# Reading a nanobody interface on a methionine transporter subunit

The surface this nanobody covers is formed by two helical stretches and the loop residues just beyond them, mixing charged side chains with nonpolar ones. It belongs to the DL-methionine transporter ATP-binding subunit from Ferrimicrobium, and the sequence here may be one domain of that protein.

Target sequence: MKVIVKLWYEGALIGEPVLAELVKRFGVMANINRANVEDDLGWIICTLEGDESSVVDATDWLRAIGVEVETMERGEGAL

Starting nanobody: QLQLVESGGGLVQAGGSLRLSCTASGSTEIMGWFRQGPGKEREFVASIIVSNGSTYYVDSVKGRFTISRDNAKNTLYLQMNSLKSEDTAVYYCAAIREGPRIPRFHWGKGTRVTVSS

The predicted pose of the binder on its target:
């Protein structure tokens, strides 16, 4: 399964290795396409790839730790 | 074999309140609530990080829903105030068990919340 997601996070999460934890804990590949980090808000557009159940669990985990996850359809995350 | 047992769902008029409960049979590192409305995909509602008590909410429920946990009872709560018809869903308790290297969500059977207008 391969999905493009936009991740929004703020506050203490900016300093956390969220993608590294996601890759390590769920066994998914994460490729950063674009990123922006400012004083108190960050976002990342990345491609997640792995088993369907692992990708779903990873995105649910991201939400459960305070990361807003937007699933992007083809062409929407091109910016 | 983590077991999650929800209760507290029901029928309520818009503007009303409900409180959901979920008891876990073992140690958890994250507990939360997800919901699935008619014809919709399951969506995240709220979570609590057991080790530090941090809470997170989807924007549509901020200011209306409060998640909390009683450590002694190993019980998760969701206080739902100012309910709207869009909150109608089956609410699932979810948790990640403490300890396993590869975390997986464990799910309750769900409790139905219906908000009538």
């Amino acid at each position: 399964m391969k999905v493009i997601v936009k991740l929004w996070y703020e506050g203490a999460l900016i300093g956390e290795p969220v993608l590294a934890e996601l890759v390590k804990r769920f066994g998914v590949m994460a490729n950063i396409n674009r990123a922006n980090v400012e004083d108190d808000l960050g976002w990342i557009i990345c491609t997640l790839e792995g088993d369907e159940s692992s990708v779903v669990d990873a995105t649910d985990w991201l939400r459960a730790i305070g990361v807003e996850v937007e699933t992007m359809e083809r062409g929407e995350g091109a910016l | 074999q983590l077991q999650l047992v929800e209760s507290g769902g029901g029928l309520v008029q818009a503007g009303g309140s409900l409180r959901l409960s979920c008891t876990a049979s073992g140690s958890t590192e994250i507990m939360g609530w997800f919901r699935q409305g008619p014809g919709k995909e399951r969506e995240f509602v709220a979570s609590i990080i057991v080790s530090n008590g941090s809470t997170y909410y989807v924007d549509s429920v901020k200011g209306r829903f409060t998640i909390s946990r009683d450590n002694a009872k190993n019980t998760l709560y969701l206080q739902m105030n100012s309910l709207k018809s869009e909150d109608t869903a089956v609410y699932y308790c979810a948790a990640i068990r403490e300890g396993p290297r590869i975390p997986r969500f464990h799910w309750g059977k769900g409790t139905r919340v219906t908000v009538s207008s």

All structures and outcomes here are computed, so experiments might show something different. Residues are numbered sequentially along each chain, without an antibody numbering scheme. Every mutation is in the binder, and each mutant is built on, and compared with, the best design so far.

## The framework face and the CDR3 loop

Binder S47 rests against target A64 and hydrogen-bonds to its backbone. Is S47F likely to make the binder stickier?

Prediction: No, likely far less sticky. The mutant cannot be placed reliably on the target. Phenylalanine lacks the hydroxyl and is probably too bulky this close to the helix.

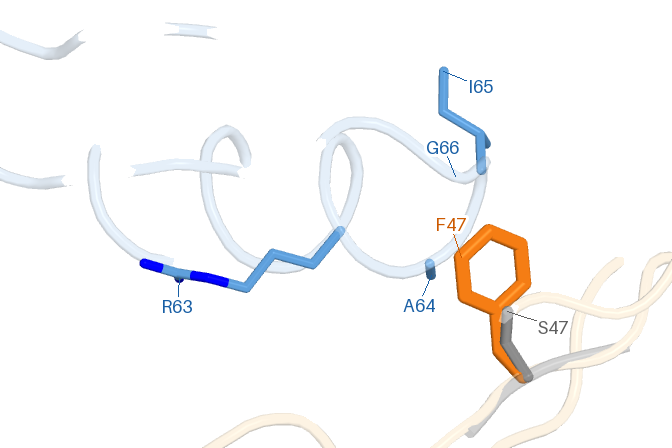
S47F laid onto the earlier pose near target R63 to G66, with the old side chain gray, the new one orange and target residues blue. Only one of the repeated predictions is pictured each time, with dashes for its possible hydrogen bonds; the text goes by what most predictions agree on, which may be fewer bonds.

In CDR3, the third binding loop, P103 lies against target R25 and F26, and F105 against target D60 and W61. Would ordering P103E/F105V give you a better binder?

Prediction: No, a far worse one, with no dependable binding arrangement. Losing the aromatic ring beside target W61 is a plausible cause, but the two mutations cannot be judged separately.

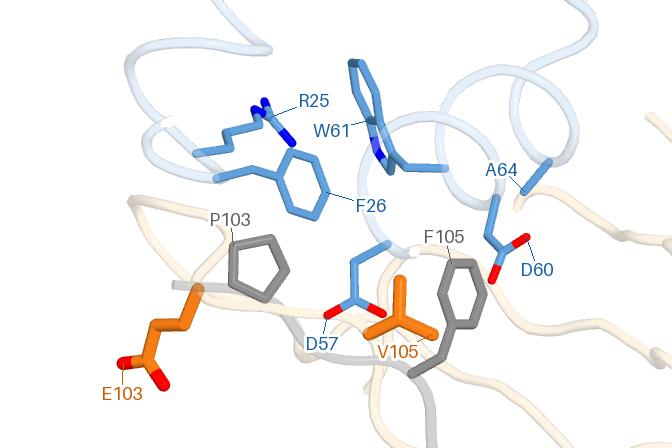
P103E/F105V with target R25, F26, D57, D60, W61 and A64.

Would P103D alone, replacing the proline that touches target R25 and F26, compromise the binder's hold?

Prediction: Unlikely; the hold would probably tighten. The backbone of D103 hydrogen-bonds to target R25. Binder I102 now meets target K24 and R25, and binder R104 bonds to the R25 backbone. Removing the rigid proline may let the loop settle closer. P103D is carried forward.

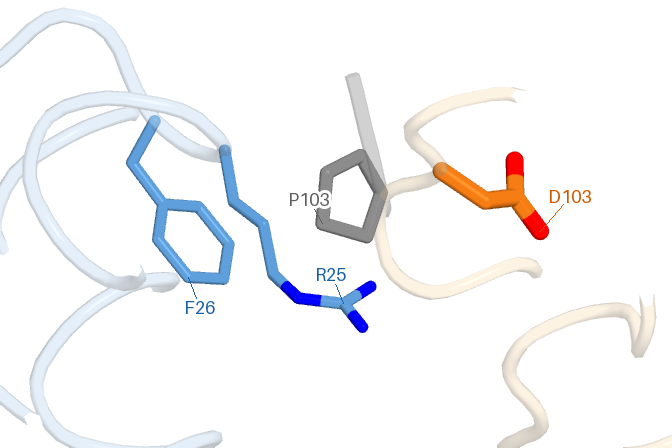
P103D beside target R25 and F26.

Before S47M goes on the order sheet, does replacing the serine bonded to target A64 hurt binding?

Prediction: Yes, binding is expected to suffer badly, and no convincing complex forms. Methionine is flexible, but it cannot donate serine's hydrogen bond and probably needs too much room.

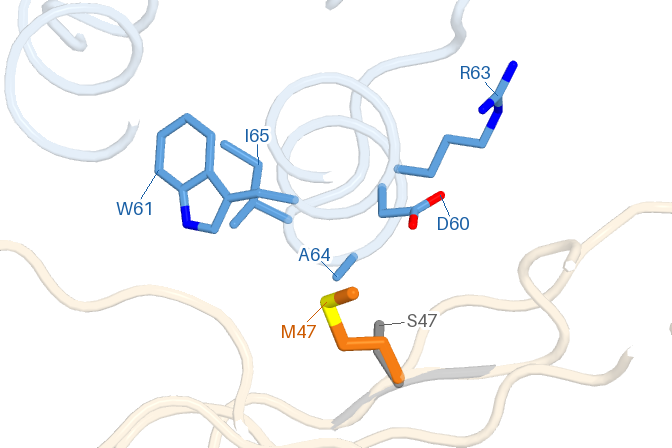
S47M laid onto the earlier pose, with target D60, W61 and R63 to I65.

Binder Y56 covers target I65 and G66, while binder F105 sits on target D60 and W61. Is Y56H/F105W likely to make the binder stickier?

Prediction: Yes, likely stickier. H56 keeps the same partners. W105 spreads across target D57, D60, W61 and A64 and hydrogen-bonds to the D57 backbone. Binder D103 now engages target R25 through packing, a salt bridge and a bond between backbones. Binder R42 loses its salt bridge to target D60, and binder I102 leaves target K24.

Tryptophan's larger ring and its NH donor offer a tempting explanation, although neither mutation is tested alone. Both are carried forward.

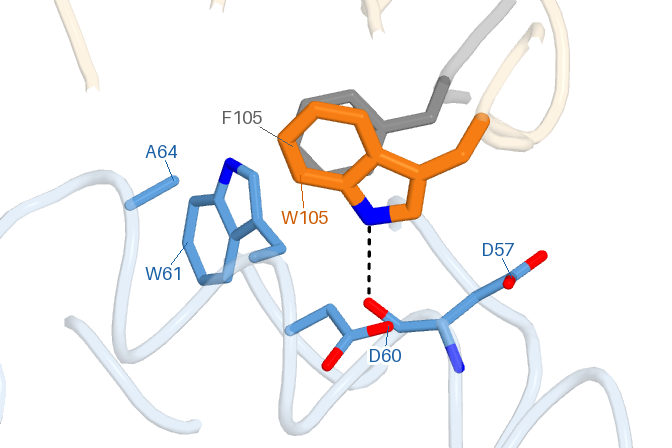
F105W with target D57, D60, W61 and A64.

Binder I30 only grazes target W61, A64 and I65, while binder S47 bonds to A64. Would ordering I30E/S47L give you a better binder?

Prediction: No, a much worse one, without a reliable pose. Leucine may crowd the helix, and glutamate may put a charge in nonpolar surroundings. Either could be responsible.

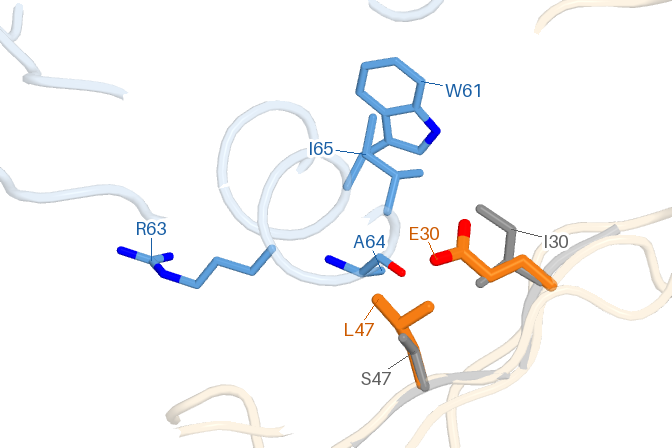
I30E/S47L laid onto the earlier pose, with target W61 and R63 to I65.

Binder I102 now leans on target F26, and binder S47 still holds target A64. Would S47G/I102T compromise the hold?

Prediction: Yes, likely severely. G47 hardly reaches A64. T102 hydrogen-bonds to target R25, but binder D103 loses its links to that arginine. Binder R42, I49 and I96 pick up target D60, I65 and W61, respectively. The missing serine hydroxyl, the altered loop contacts or both may outweigh those gains.

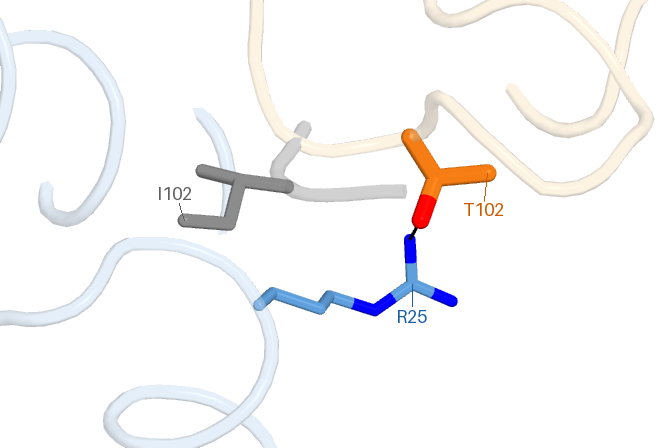
I102T beside target R25, with the old binder laid onto the new pose.

Binder W105 spans target D57, D60, W61 and A64. Before you order W105K, does it hurt binding?

Prediction: Yes, modelled binding suffers greatly. The binder adopts a different pose, in which K105 forms a salt bridge with target E70, touches M72 and bonds to the backbones of T71 and R74. Lysine probably cannot replace a broad ring at the original site, and new contacts elsewhere need not mean a better design.

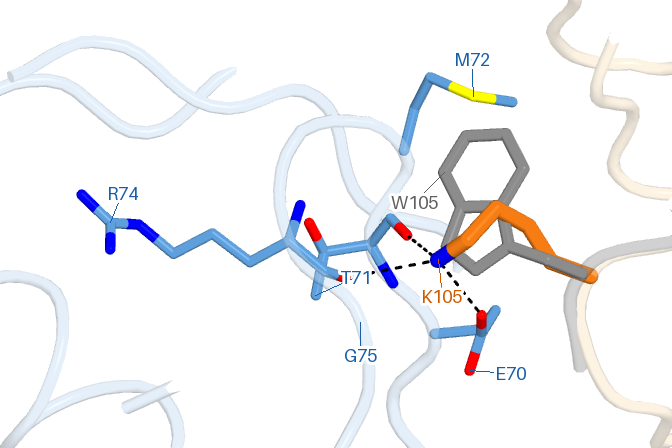
W105K with target E70, T71, M72, R74 and G75, the old binder laid onto the new pose.

Binder D103 touches target R25 and F26, with a salt bridge and a backbone hydrogen bond to R25. Is D103G likely to make the binder stickier?

Prediction: No, likely about unchanged. G103 keeps only the bond between backbones, while binder R42 and I96 gain contacts with target D60 and W61, respectively. This suggests that P103D helps more by removing proline than by adding charge. D103 stays.

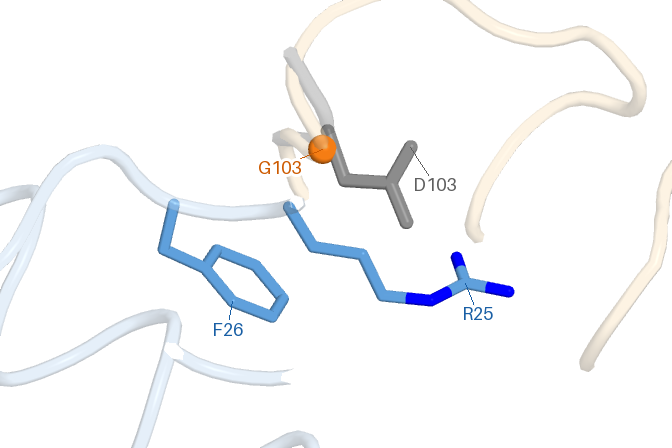
D103G beside target R25 and F26.

## Around the helix end at target A64 to G66

Binder H56 lies over target I65 and G66, and binder I30 brushes target W61, A64 and I65. Would ordering I30V/H56F give you a better binder?

Prediction: No, a worse one. F56 has the same partners as histidine, and V30 just reaches A64. Binder D103 lets go of target R25, although binder R42, I49 and I96 gain contacts. The cost cannot be assigned to either mutation alone.

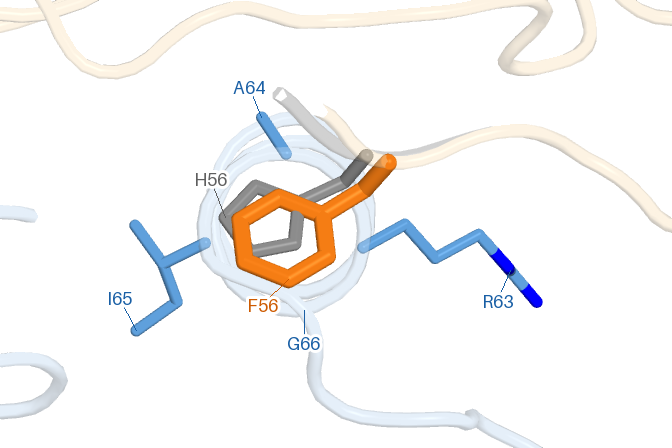
H56F with target R63, A64, I65 and G66.

Would S47R, which puts arginine in place of the serine nestled against target A64, compromise the hold?

Prediction: Yes, likely by a wide margin. No trustworthy pose emerges. Arginine can donate hydrogen bonds, but its donors sit at the end of a long, charged side chain that probably does not fit.

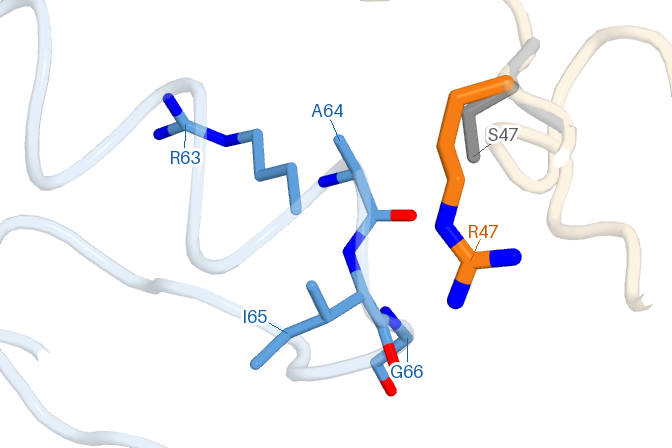
S47R laid onto the earlier pose, with target R63 to G66.

Lysine is slimmer than arginine. Before S47K goes on the order sheet, does this change to the contact with target A64 hurt binding?

Prediction: Yes, computed binding falls sharply, and the binder again finds no clear placement. Length and a poorly accommodated charge are plausible reasons.

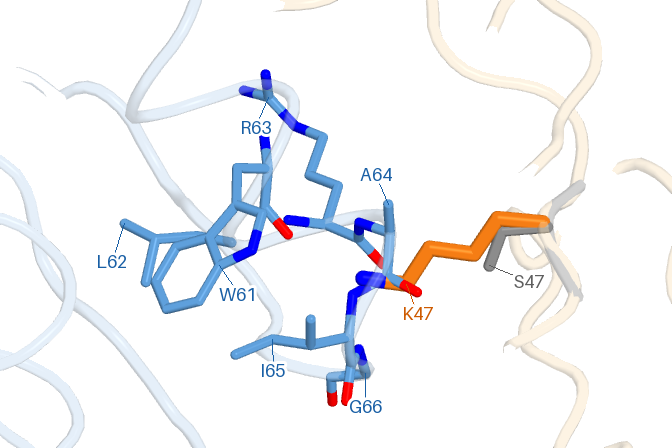
S47K laid onto the earlier pose, with target W61 to G66.

Threonine has a hydroxyl like that of the serine bonded to target A64, plus a methyl group. Is S47T likely to make the binder stickier?

Prediction: No, likely far less sticky. T47 preserves both the hydrogen bond and the packing, but binder D103 loses its salt bridge to target R25 and its packing against R25 and F26. The methyl may nudge the binder out of position, though the contacts do not fully explain so large a drop.

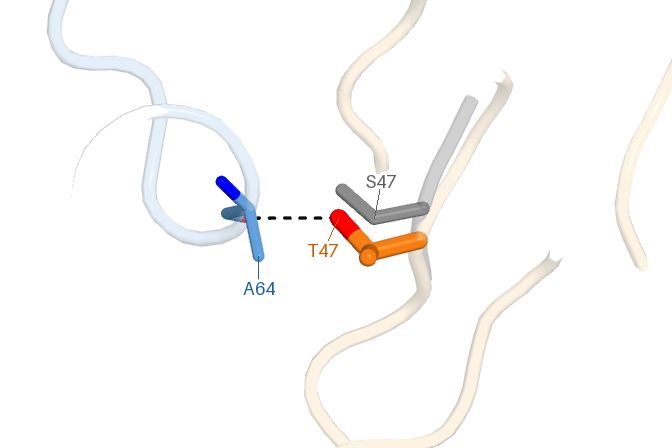
S47T beside target A64.

## The patch at target R25, F26 and W61, and neighboring I65

Binder E29, in the first binding loop, forms a salt bridge with target R25. Would ordering E29Y give you a better binder?

Prediction: No, a roughly equivalent one. Y29 lies against R25 and hydrogen-bonds to target W61, while binder I30 settles onto target A64. Either these contacts offset the lost salt bridge, or this position contributes little. E29 stays.

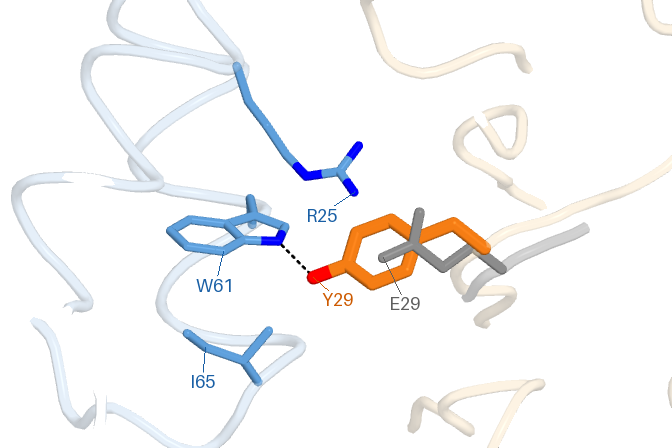
E29Y with target R25, W61 and I65.

Would H56Q, replacing the histidine ring over target I65 and G66 with a flexible amide, compromise the hold?

Prediction: Yes, likely weakening it. Q56 touches the same residues, so the contacts do not explain the difference. A compact ring may simply fit this helix end better.

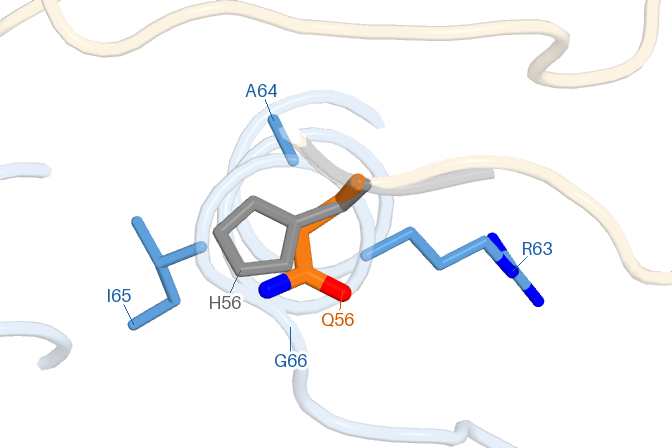
H56Q with target R63, A64, I65 and G66.

In the best design so far, I96 of CDR3 makes no consistent contact with the target. Before you order I96L, does it hurt binding?

Prediction: No, it is expected to help. L96 reaches target F26 and W61. Leucine is the same size as isoleucine but branches farther from the backbone, which probably brings its methyl groups up to both aromatic rings. I96L is carried forward.

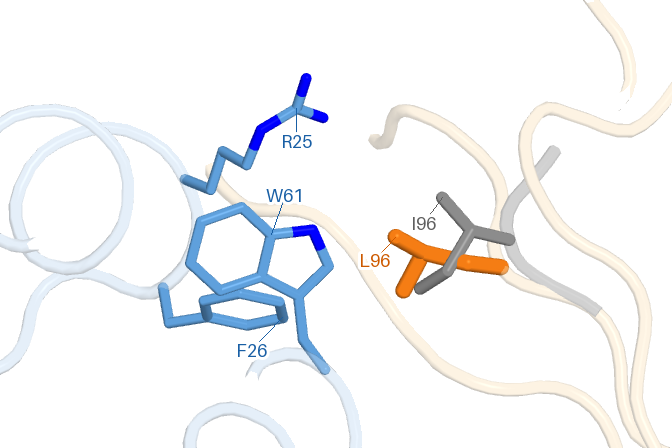
I96L with target R25, F26 and W61.

With binder L96 resting on target F26 and W61, is L96D likely to make the binder stickier?

Prediction: No, likely much less sticky, with no credible docked arrangement. Aspartate branches like leucine, but burying its charge against aromatic rings is probably costly.

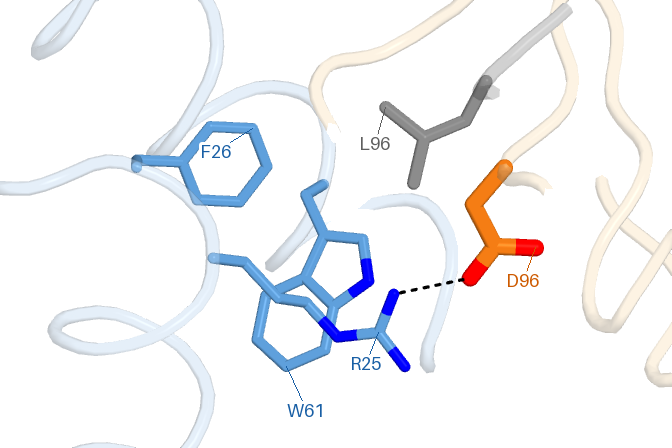
L96D with target R25, F26 and W61.

Binder E29 still pairs with target R25. Would ordering E29T give you a better binder?

Prediction: No, about an equivalent one. T29 makes no lasting target contact, and binder L96 loses touch with target W61. Together with E29Y, this suggests that the salt bridge is dispensable. E29 is retained.

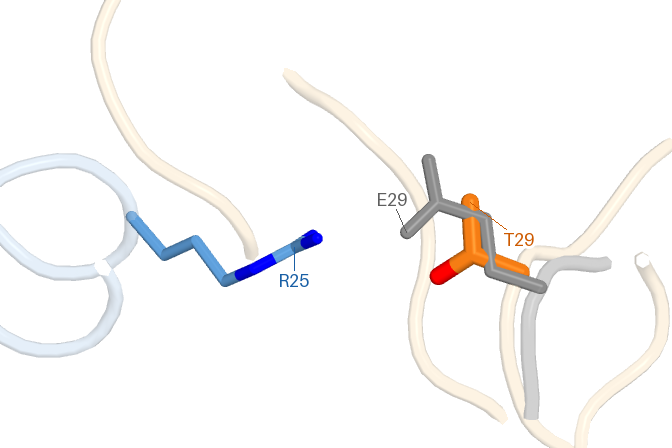
E29T beside target R25.

## The whole interface

The best design overall carries Y56H/I96L/P103D/F105W. It is predicted to bind far better than the starting nanobody, with moderate confidence in the modelled interface.

Final nanobody: QLQLVESGGGLVQAGGSLRLSCTASGSTEIMGWFRQGPGKEREFVASIIVSNGSTHYVDSVKGRFTISRDNAKNTLYLQMNSLKSEDTAVYYCAALREGPRIDRWHWGKGTRVTVSS

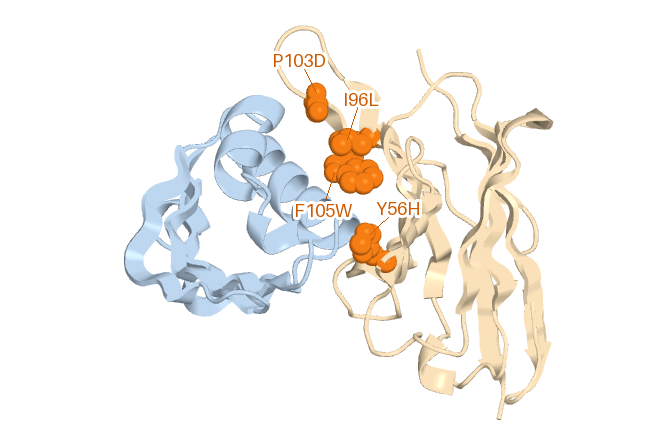
The final complex, with the target pale blue, the binder pale orange and side chains that differ from the start as orange spheres.

The predictions favor a close fit along the target helix that carries D57 to I65. Binder position 47 calls for serine, small and bonded to the backbone of target A64. Position 105 suits a broad aromatic side chain, with tryptophan in the best design, and position 96 suits leucine against target F26 and W61. At binder position 56, histidine is preferred to glutamine over target I65 and G66. Binder F34 and F44 also pack along this helix, but neither is varied.

Near target R25, backbone contact appears to matter more than charge pairing. Binder position 103 accepts aspartate or glycine, and position 29 accepts glutamate, tyrosine or threonine. The predictions argue against proline at 103, aspartate at 96, lysine at 105 and anything larger than serine at 47, even threonine.